# Substitutions in a minibinder against a bacterial GNAT family acetyltransferase

Target sequence: MRDFVVSDLRAQPRFLADVADRIWRAWWREDGLPLETLRRGVEQSLVPGVVPTALVAHRGDLFLGTASLIDNDMEQRPLYRPWVAVVWAEAEQRGRGIGAALVETAATVAFAGGVDRVYLCAAPRNAAFYERLGWLRIEADVAGLDIFHLLRPG

Starting binder sequence: SFSKELKEFFKEFKEQFKKEVDLLKEGKISKKEAESFFDKYSKFAKKLAKDSEDSDDDKSSKKAVDQFLILIYKFKRLIKKIFKNKQ

Folding the sequences together gives this model.
Amino acid sequence: MRDFVVSDLRAQPRFLADVADRIWRAWWREDGLPLETLRRGVEQSLVPGVVPTALVAHRGDLFLGTASLIDNDMEQRPLYRPWVAVVWAEAEQRGRGIGAALVETAATVAFAGGVDRVYLCAAPRNAAFYERLGWLRIEADVAGLDIFHLLRPG
Amino acid sequence: SFSKELKEFFKEFKEQFKKEVDLLKEGKISKKEAESFFDKYSKFAKKLAKDSEDSDDDKSSKKAVDQFLILIYKFKRLIKKIFKNKQ
């Protein structure tokens, strides 16, 4: 039984700052991208639609993690779309299934939007995690990351 | 207009960017050359961001500049990945 909820950021917009901050810290701060540039990017997920969507895992007002469904996560593969991206769980909360719930929910959102498959890329060391969730590695070592897809059930 | 000229610039830039990424992956440019490309276009993107704040032009120009800036920083990330053990 989960002790947290995964919500669309559109339904829980108070988490916008947390989502933007964690994505920025994890993937962009070291490289010097301004936080405000990233925040405006996340704000695109507040517009009605399927892609982009930002998901938030939370317990009441406590932010636990995020993942996004976006149009493209690799310039090298412009025909693969959509992608689950920026999967993040708070360090103190890891091992509770938060990452899995976020990824599963993002895929469900994608399939409800009508696609037959959804993609993600990840470091090779994370392959076992995604494979346990039913994802298939379809390419190795594309700019140092492996590419996985998930097919719509049934 | 500013928006039209930006759009034309980004069409040309995308072609140059693809070439640069290919050269980098193929080992045909040095780390220094790749960093020079990054420095040139990050400086230009920052100028565009500043210019878009000073103009009456709206969200559309800021969004385009943000997307350009993100793309340039993705290139910086690729440089770091390719040359990781040489720093």

All structures and effects described here come from a structure prediction model, and no binding was measured.

## Round 1: K25L/Y73K

K25L/Y73K renders the binder far less potent, by prediction, than the reference (the best design so far, here the starting one). In the reference, binder Lys25 rests against target Gln76, while Tyr73 in helix 3 lies on target Trp28, Asp31, Gly32 and Leu33 and hydrogen-bonds to the Gly32 backbone. The variant cannot be placed reliably. Losing the broad ring is a plausible cause, although the substitutions are not separated.

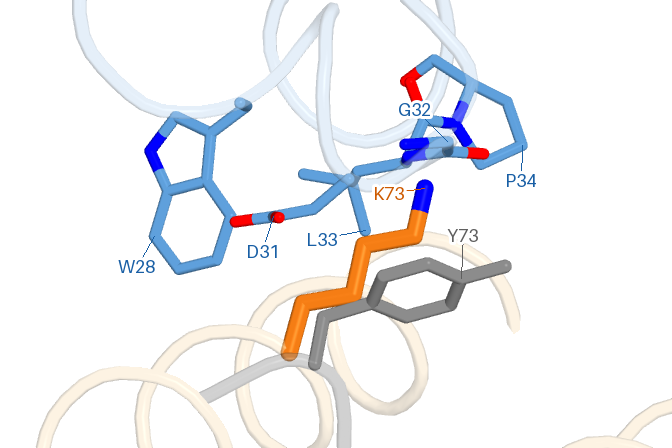
Y73K overlaid on the starting pose near target Trp28, Asp31, Gly32 and Leu33, with the old side chain gray, the new one orange and target residues blue. Only one of the repeated predictions is pictured each time, with dashes for its possible hydrogen bonds; a bond that most other predictions lack is treated as absent in the text.

## Round 2: D66N/K76L

With D66N/K76L, predicted binding is flat against the reference. Binder Asn66 gives up the aspartate's salt bridge to target Arg40 but still touches it and hydrogen-bonds to the Thr37 backbone. Leu76 loses the lysine's hold on target Asp31, while binder Arg77 gains a hydrogen bond to the Trp27 backbone. Gains may offset losses, and the pair is not kept.

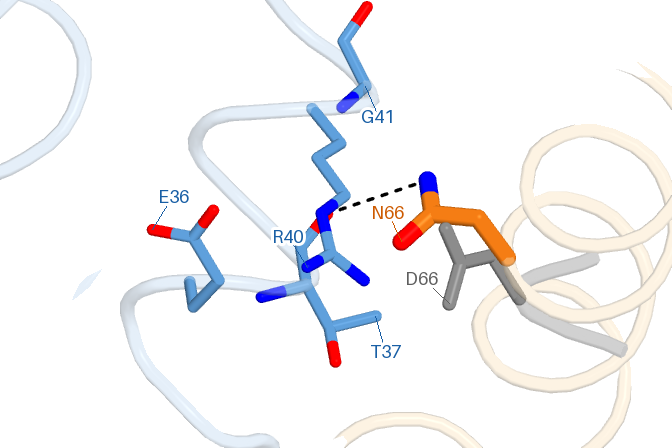
D66N beside target Thr37 and Arg40.

## Round 3: D66Y/L78F

The D66Y/L78F variant appears, in the model, to bind far less strongly than the reference. Large rings replace binder Asp66, which pairs with target Arg40, and Leu78, which grazes target Ala143, and no dependable pose emerges. Since asparagine at 66 was tolerated, crowding at either position is a likelier explanation than lost charge alone.

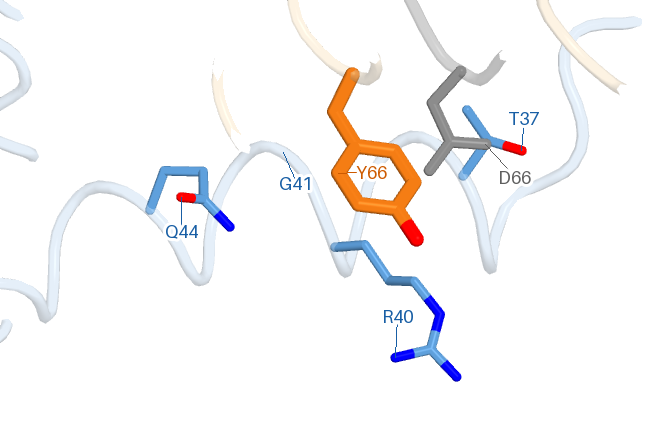
D66Y near target Thr37, Arg40 and Gln44.

## Round 4: R77K/K81R

With R77K/K81R present, the binder's hold is predicted to tighten, and this variant becomes the reference. Like the arginine, binder Lys77 lies on target Trp28, but it adds a hydrogen bond to the Trp27 backbone and a salt bridge to Asp31. Arg81 keeps the hydrogen bond to the target's Ala143 backbone and also packs against Ala143 and Leu145. Both exchanges preserve charge, so the gain probably reflects side-chain reach and shape.

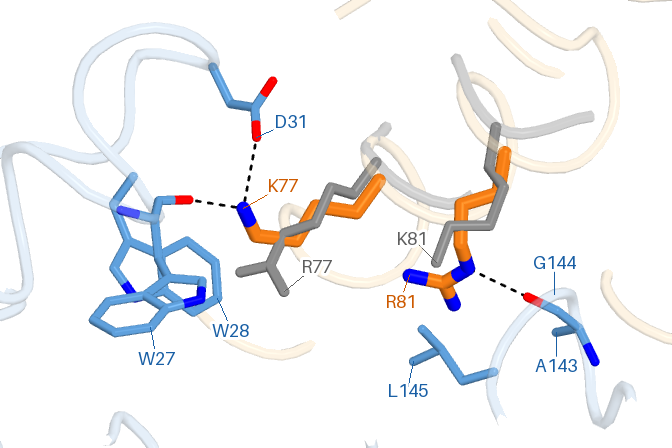
R77K/K81R with target Trp27, Trp28, Asp31, Ala143 and Leu145.

## Round 5: K63I

K63I makes the binder more potent in the prediction and is carried forward. Binder Lys63, in helix 3, only brushes target Gln44, whereas isoleucine settles against it. A compact, branched side chain probably covers this surface better than a flexible, charged one.

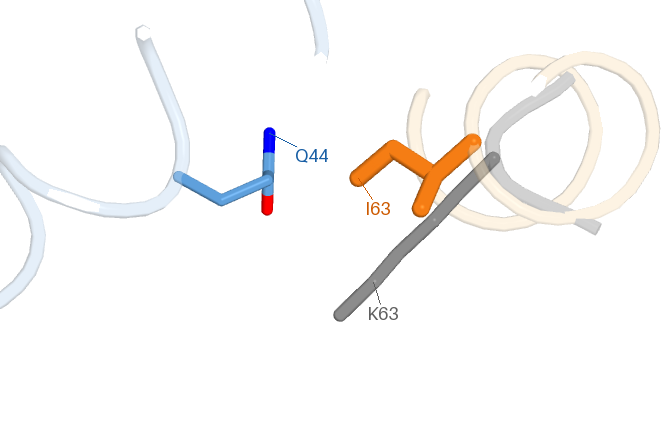
K63I next to target Gln44.

## Round 6: K59H/K77M

For K59H/K77M, predicted binding is sharply down against the reference. Binder position 59 goes from no stable contact to a glancing one with target Gln44. Met77 still lies on target Trp28 but, lacking an amino group, loses the Trp27 hydrogen bond and the Asp31 salt bridge. These losses are the likelier cause, though His59 may contribute.

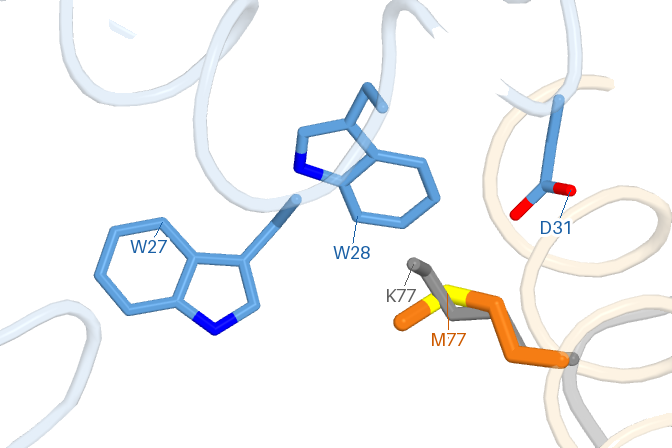
K77M with target Trp27, Trp28 and Asp31.

## Round 7: A49Q/K62Q

The modelled A49Q/K62Q variant seems to bind more strongly than the reference, and replaces it. In binder helix 2, Gln49 hydrogen-bonds to target Thr37, where alanine made no lasting contact. Gln62 keeps the packing on target Arg40 without placing a positive charge beside it. Either change may outweigh the contacts lost elsewhere, those of binder Leu69 with Thr37 and Arg81 with Gly144.

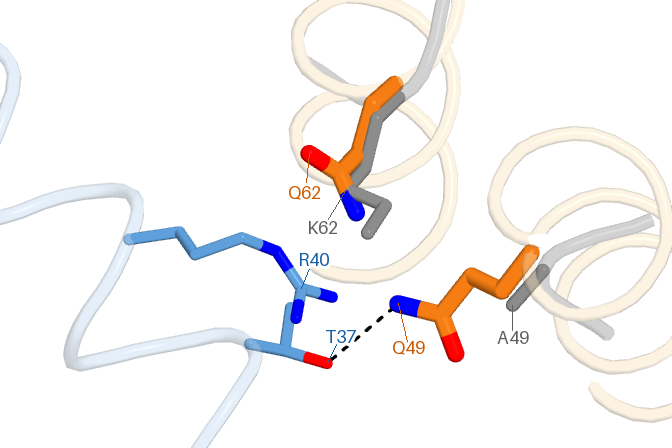
A49Q/K62Q with target Thr37 and Arg40.

## Round 8: Y73E

Once Y73E is introduced, the binder's hold is expected to loosen greatly. No reliable pose is found, and this time the tyrosine is the only residue changed. Glutamate lacks the ring that covers target Trp28 and Leu33 and would bring negative charge near Asp31. As lysine also fared badly in round 1, the missing ring is the simplest shared explanation.

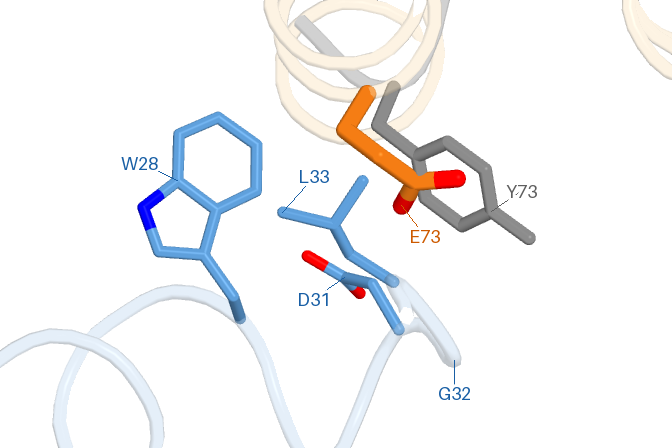
Y73E overlaid on the reference pose near target Trp28, Asp31, Gly32 and Leu33.

## Round 9: V21K/I70F

V21K/I70F leaves the binder less potent by prediction. Binder position 21, in helix 1, trades packing on target Gln76 for a salt bridge to Glu75. Phe70 keeps the isoleucine's contacts with target Trp28, Leu33 and Thr37 and reaches Leu38. However, binder Phe17, Leu78 and Arg81 come away from Glu75, Ala143 and Leu145 respectively, suggesting a shifted fit.

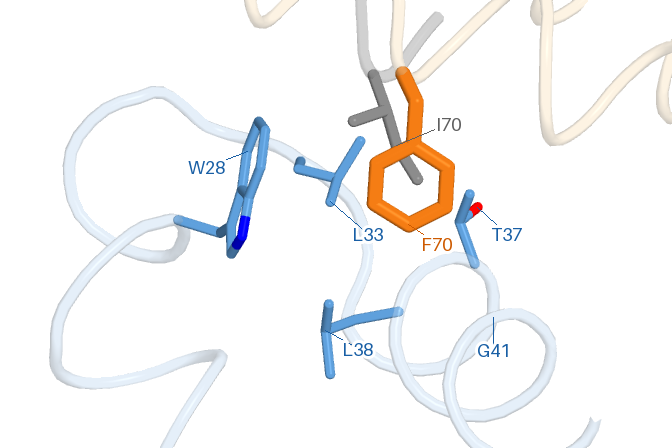
I70F among target Trp28, Leu33, Thr37 and Leu38.

## Round 10: L69I/I70F

With L69I/I70F, computed binding is down against the reference. Binder Phe70 again reaches target Leu38. Leu69 packs on target Leu33 and Pro34, but Ile69, branched closer to the backbone, only skims Leu33 and Thr37. Either substitution could be responsible.

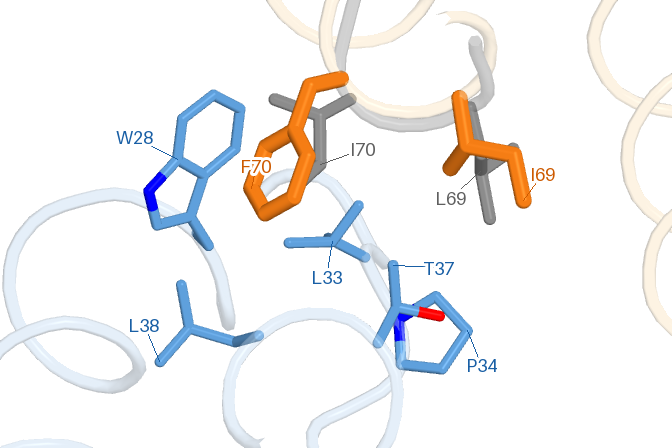
L69I/I70F with target Trp28, Leu33, Pro34, Thr37 and Leu38.

## Round 11: I70F

The I70F variant seems, by computation, to bind less strongly than the reference. This isolates the phenylalanine, whose added contact with target Leu38 brings no net benefit. Binder Leu69 picks up target Thr37, while Phe17 loses Glu75. The ring may be too bulky to fit without disturbing other parts of the interface.

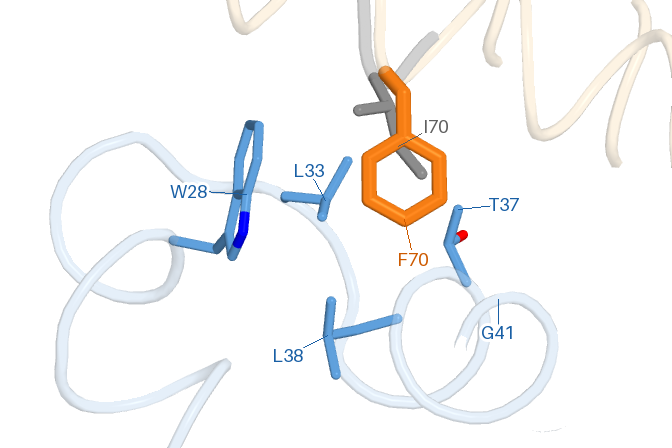
I70F with target Trp28, Leu33, Thr37 and Leu38.

## Round 12: S1G/I70F

With S1G/I70F in place, the predicted hold loosens greatly. Binder Phe70 now extends to target Gly41 as well as Leu38, and Leu78 meets Gln76. Neither serine nor glycine at the binder's N-terminus engages the target, so the contacts do not explain why the drop exceeds that of I70F alone.

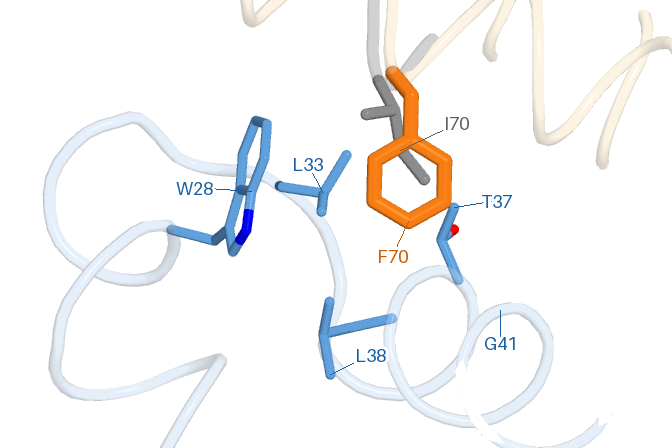
I70F beside target Trp28, Leu33, Thr37, Leu38 and Gly41.

## Round 13: S1G/L69I

S1G/L69I lowers the binder's predicted potency. Position 1 again makes no stable contact, and binder Ile69 packs on target Thr37 instead of Leu33 and Pro34. Binder Lys14 gains a salt bridge to target Glu75. Leucine's shape seems better suited to the Leu33–Pro34 surface, though S1G may share the cost.

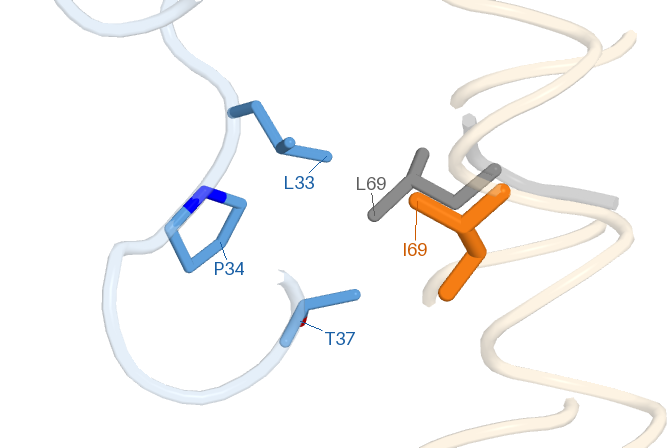
L69I near target Leu33, Pro34 and Thr37.

## Round 14: F17T

For F17T, modelled binding is far below the reference. Binder Phe17, in helix 1, packs on target Glu75, and the smaller threonine loses that contact. Binder Phe75 meets Glu75 instead, Glu53 pairs with target Arg40, and Lys76 releases target Asp31 as Lys77 packs against it. Such scattered changes suggest that Phe17 also supports the arrangement of the binder's helices.

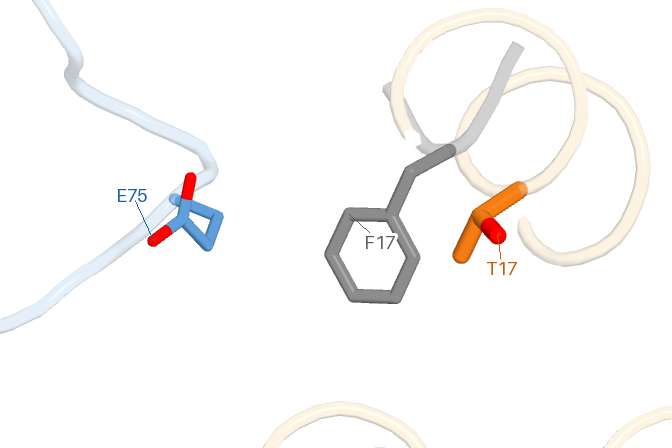
F17T beside target Glu75.

## Round 15: Y73H/K80R

The Y73H/K80R variant appears in the prediction to bind much less strongly than the reference. Binder Arg80 retains the salt bridge to target Asp31. His73 touches the same target residues as tyrosine, but its backbone hydrogen bond moves from Gly32 to Asp31. The smaller, more polar ring may cover this patch poorly, although K80R cannot be excluded as a cause.

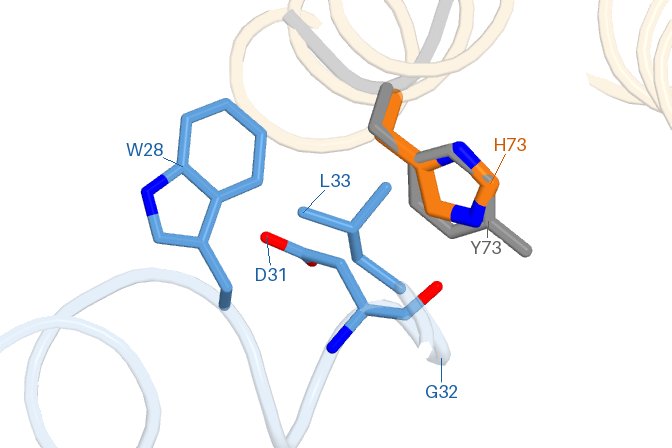
Y73H with target Trp28, Asp31, Gly32 and Leu33.

## Round 16: K46E

With K46E present, the predicted hold stays about the same, and the reference stands. Binder Lys46, in helix 2, only grazes target Gly32, and glutamate makes no persistent contact. The position seems too peripheral for a charge reversal to matter.

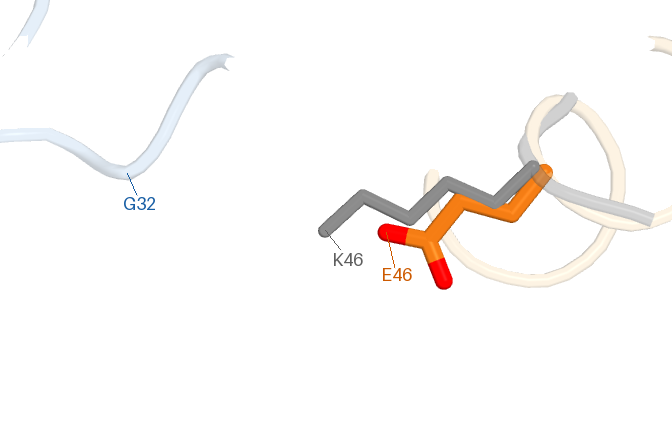
K46E near target Gly32.

## Round 17: V21W/R81D

V21W/R81D renders the binder neither more nor less potent by prediction, and is not kept. Binder Trp21 packs on target Glu75 in place of Gln76; Lys74 also meets Glu75, while Phe17 leaves it. Asp81 loses the Ala143 backbone hydrogen bond and the Leu145 packing, and Leu78 parts from Ala143. Either the new packing compensates or the contacts of position 81 matter little.

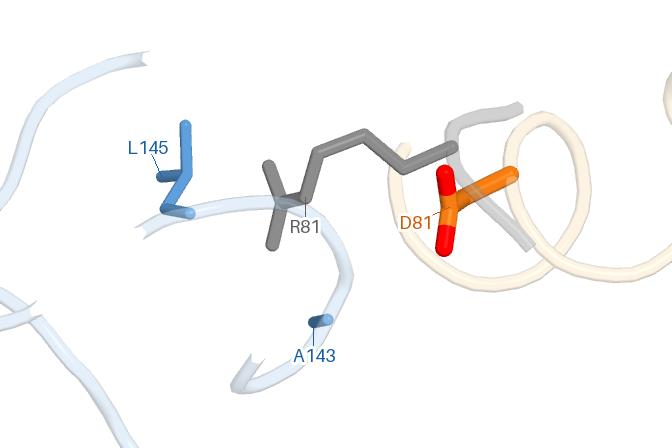
R81D with target Ala143 and Leu145.

## The resulting design

The best design comes from round 7 and carries A49Q/K62Q/K63I/R77K/K81R. It is predicted to bind far better than the starting design, with a confidently modelled interface.

Final binder sequence: SFSKELKEFFKEFKEQFKKEVDLLKEGKISKKEAESFFDKYSKFAKKLQKDSEDSDDDKSSQIAVDQFLILIYKFKKLIKRIFKNKQ

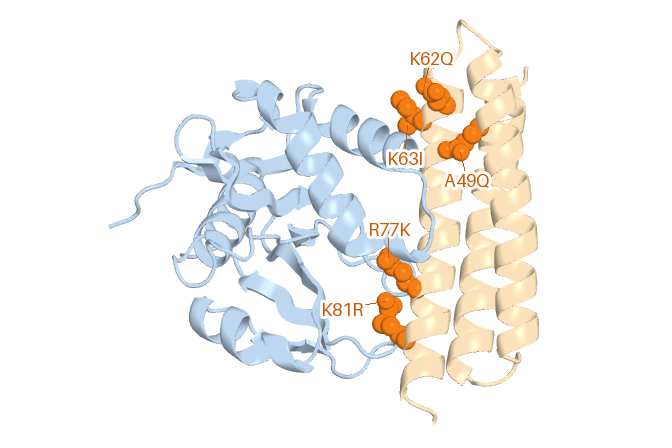
The final complex, with the target pale blue, the binder pale orange and side chains that differ from the start shown as orange spheres.

## What the target asks of a binder

The predictions favor an interface carried by binder helix 3, with Leu69, Ile70 and Tyr73 covering the target surface around Trp28, Leu33 and Pro34. Position 73 appears to need tyrosine's broad ring, and position 70 prefers isoleucine to phenylalanine. Beside them, the models favor lysine at 77, which reaches target Asp31 and the Trp27 backbone, with Lys76 and Lys80 also meeting Asp31.

Along target Thr37, Arg40 and Gln44, the favored binder residues are isoleucine at 63, a small polar residue at 66, and glutamines at 49 and 62, tested only together. Phe17 in helix 1 should stay against target Glu75. Arg81 contacts target Ala143 and Leu145 but may be replaceable, and position 46 tolerates either charge.

The predictions argue most directly against Glu73, Phe70 and Thr17 in the binder. Paired substitutions also caution against lysine or histidine at 73, methionine at 77, isoleucine at 69 and large rings at 66 and 78.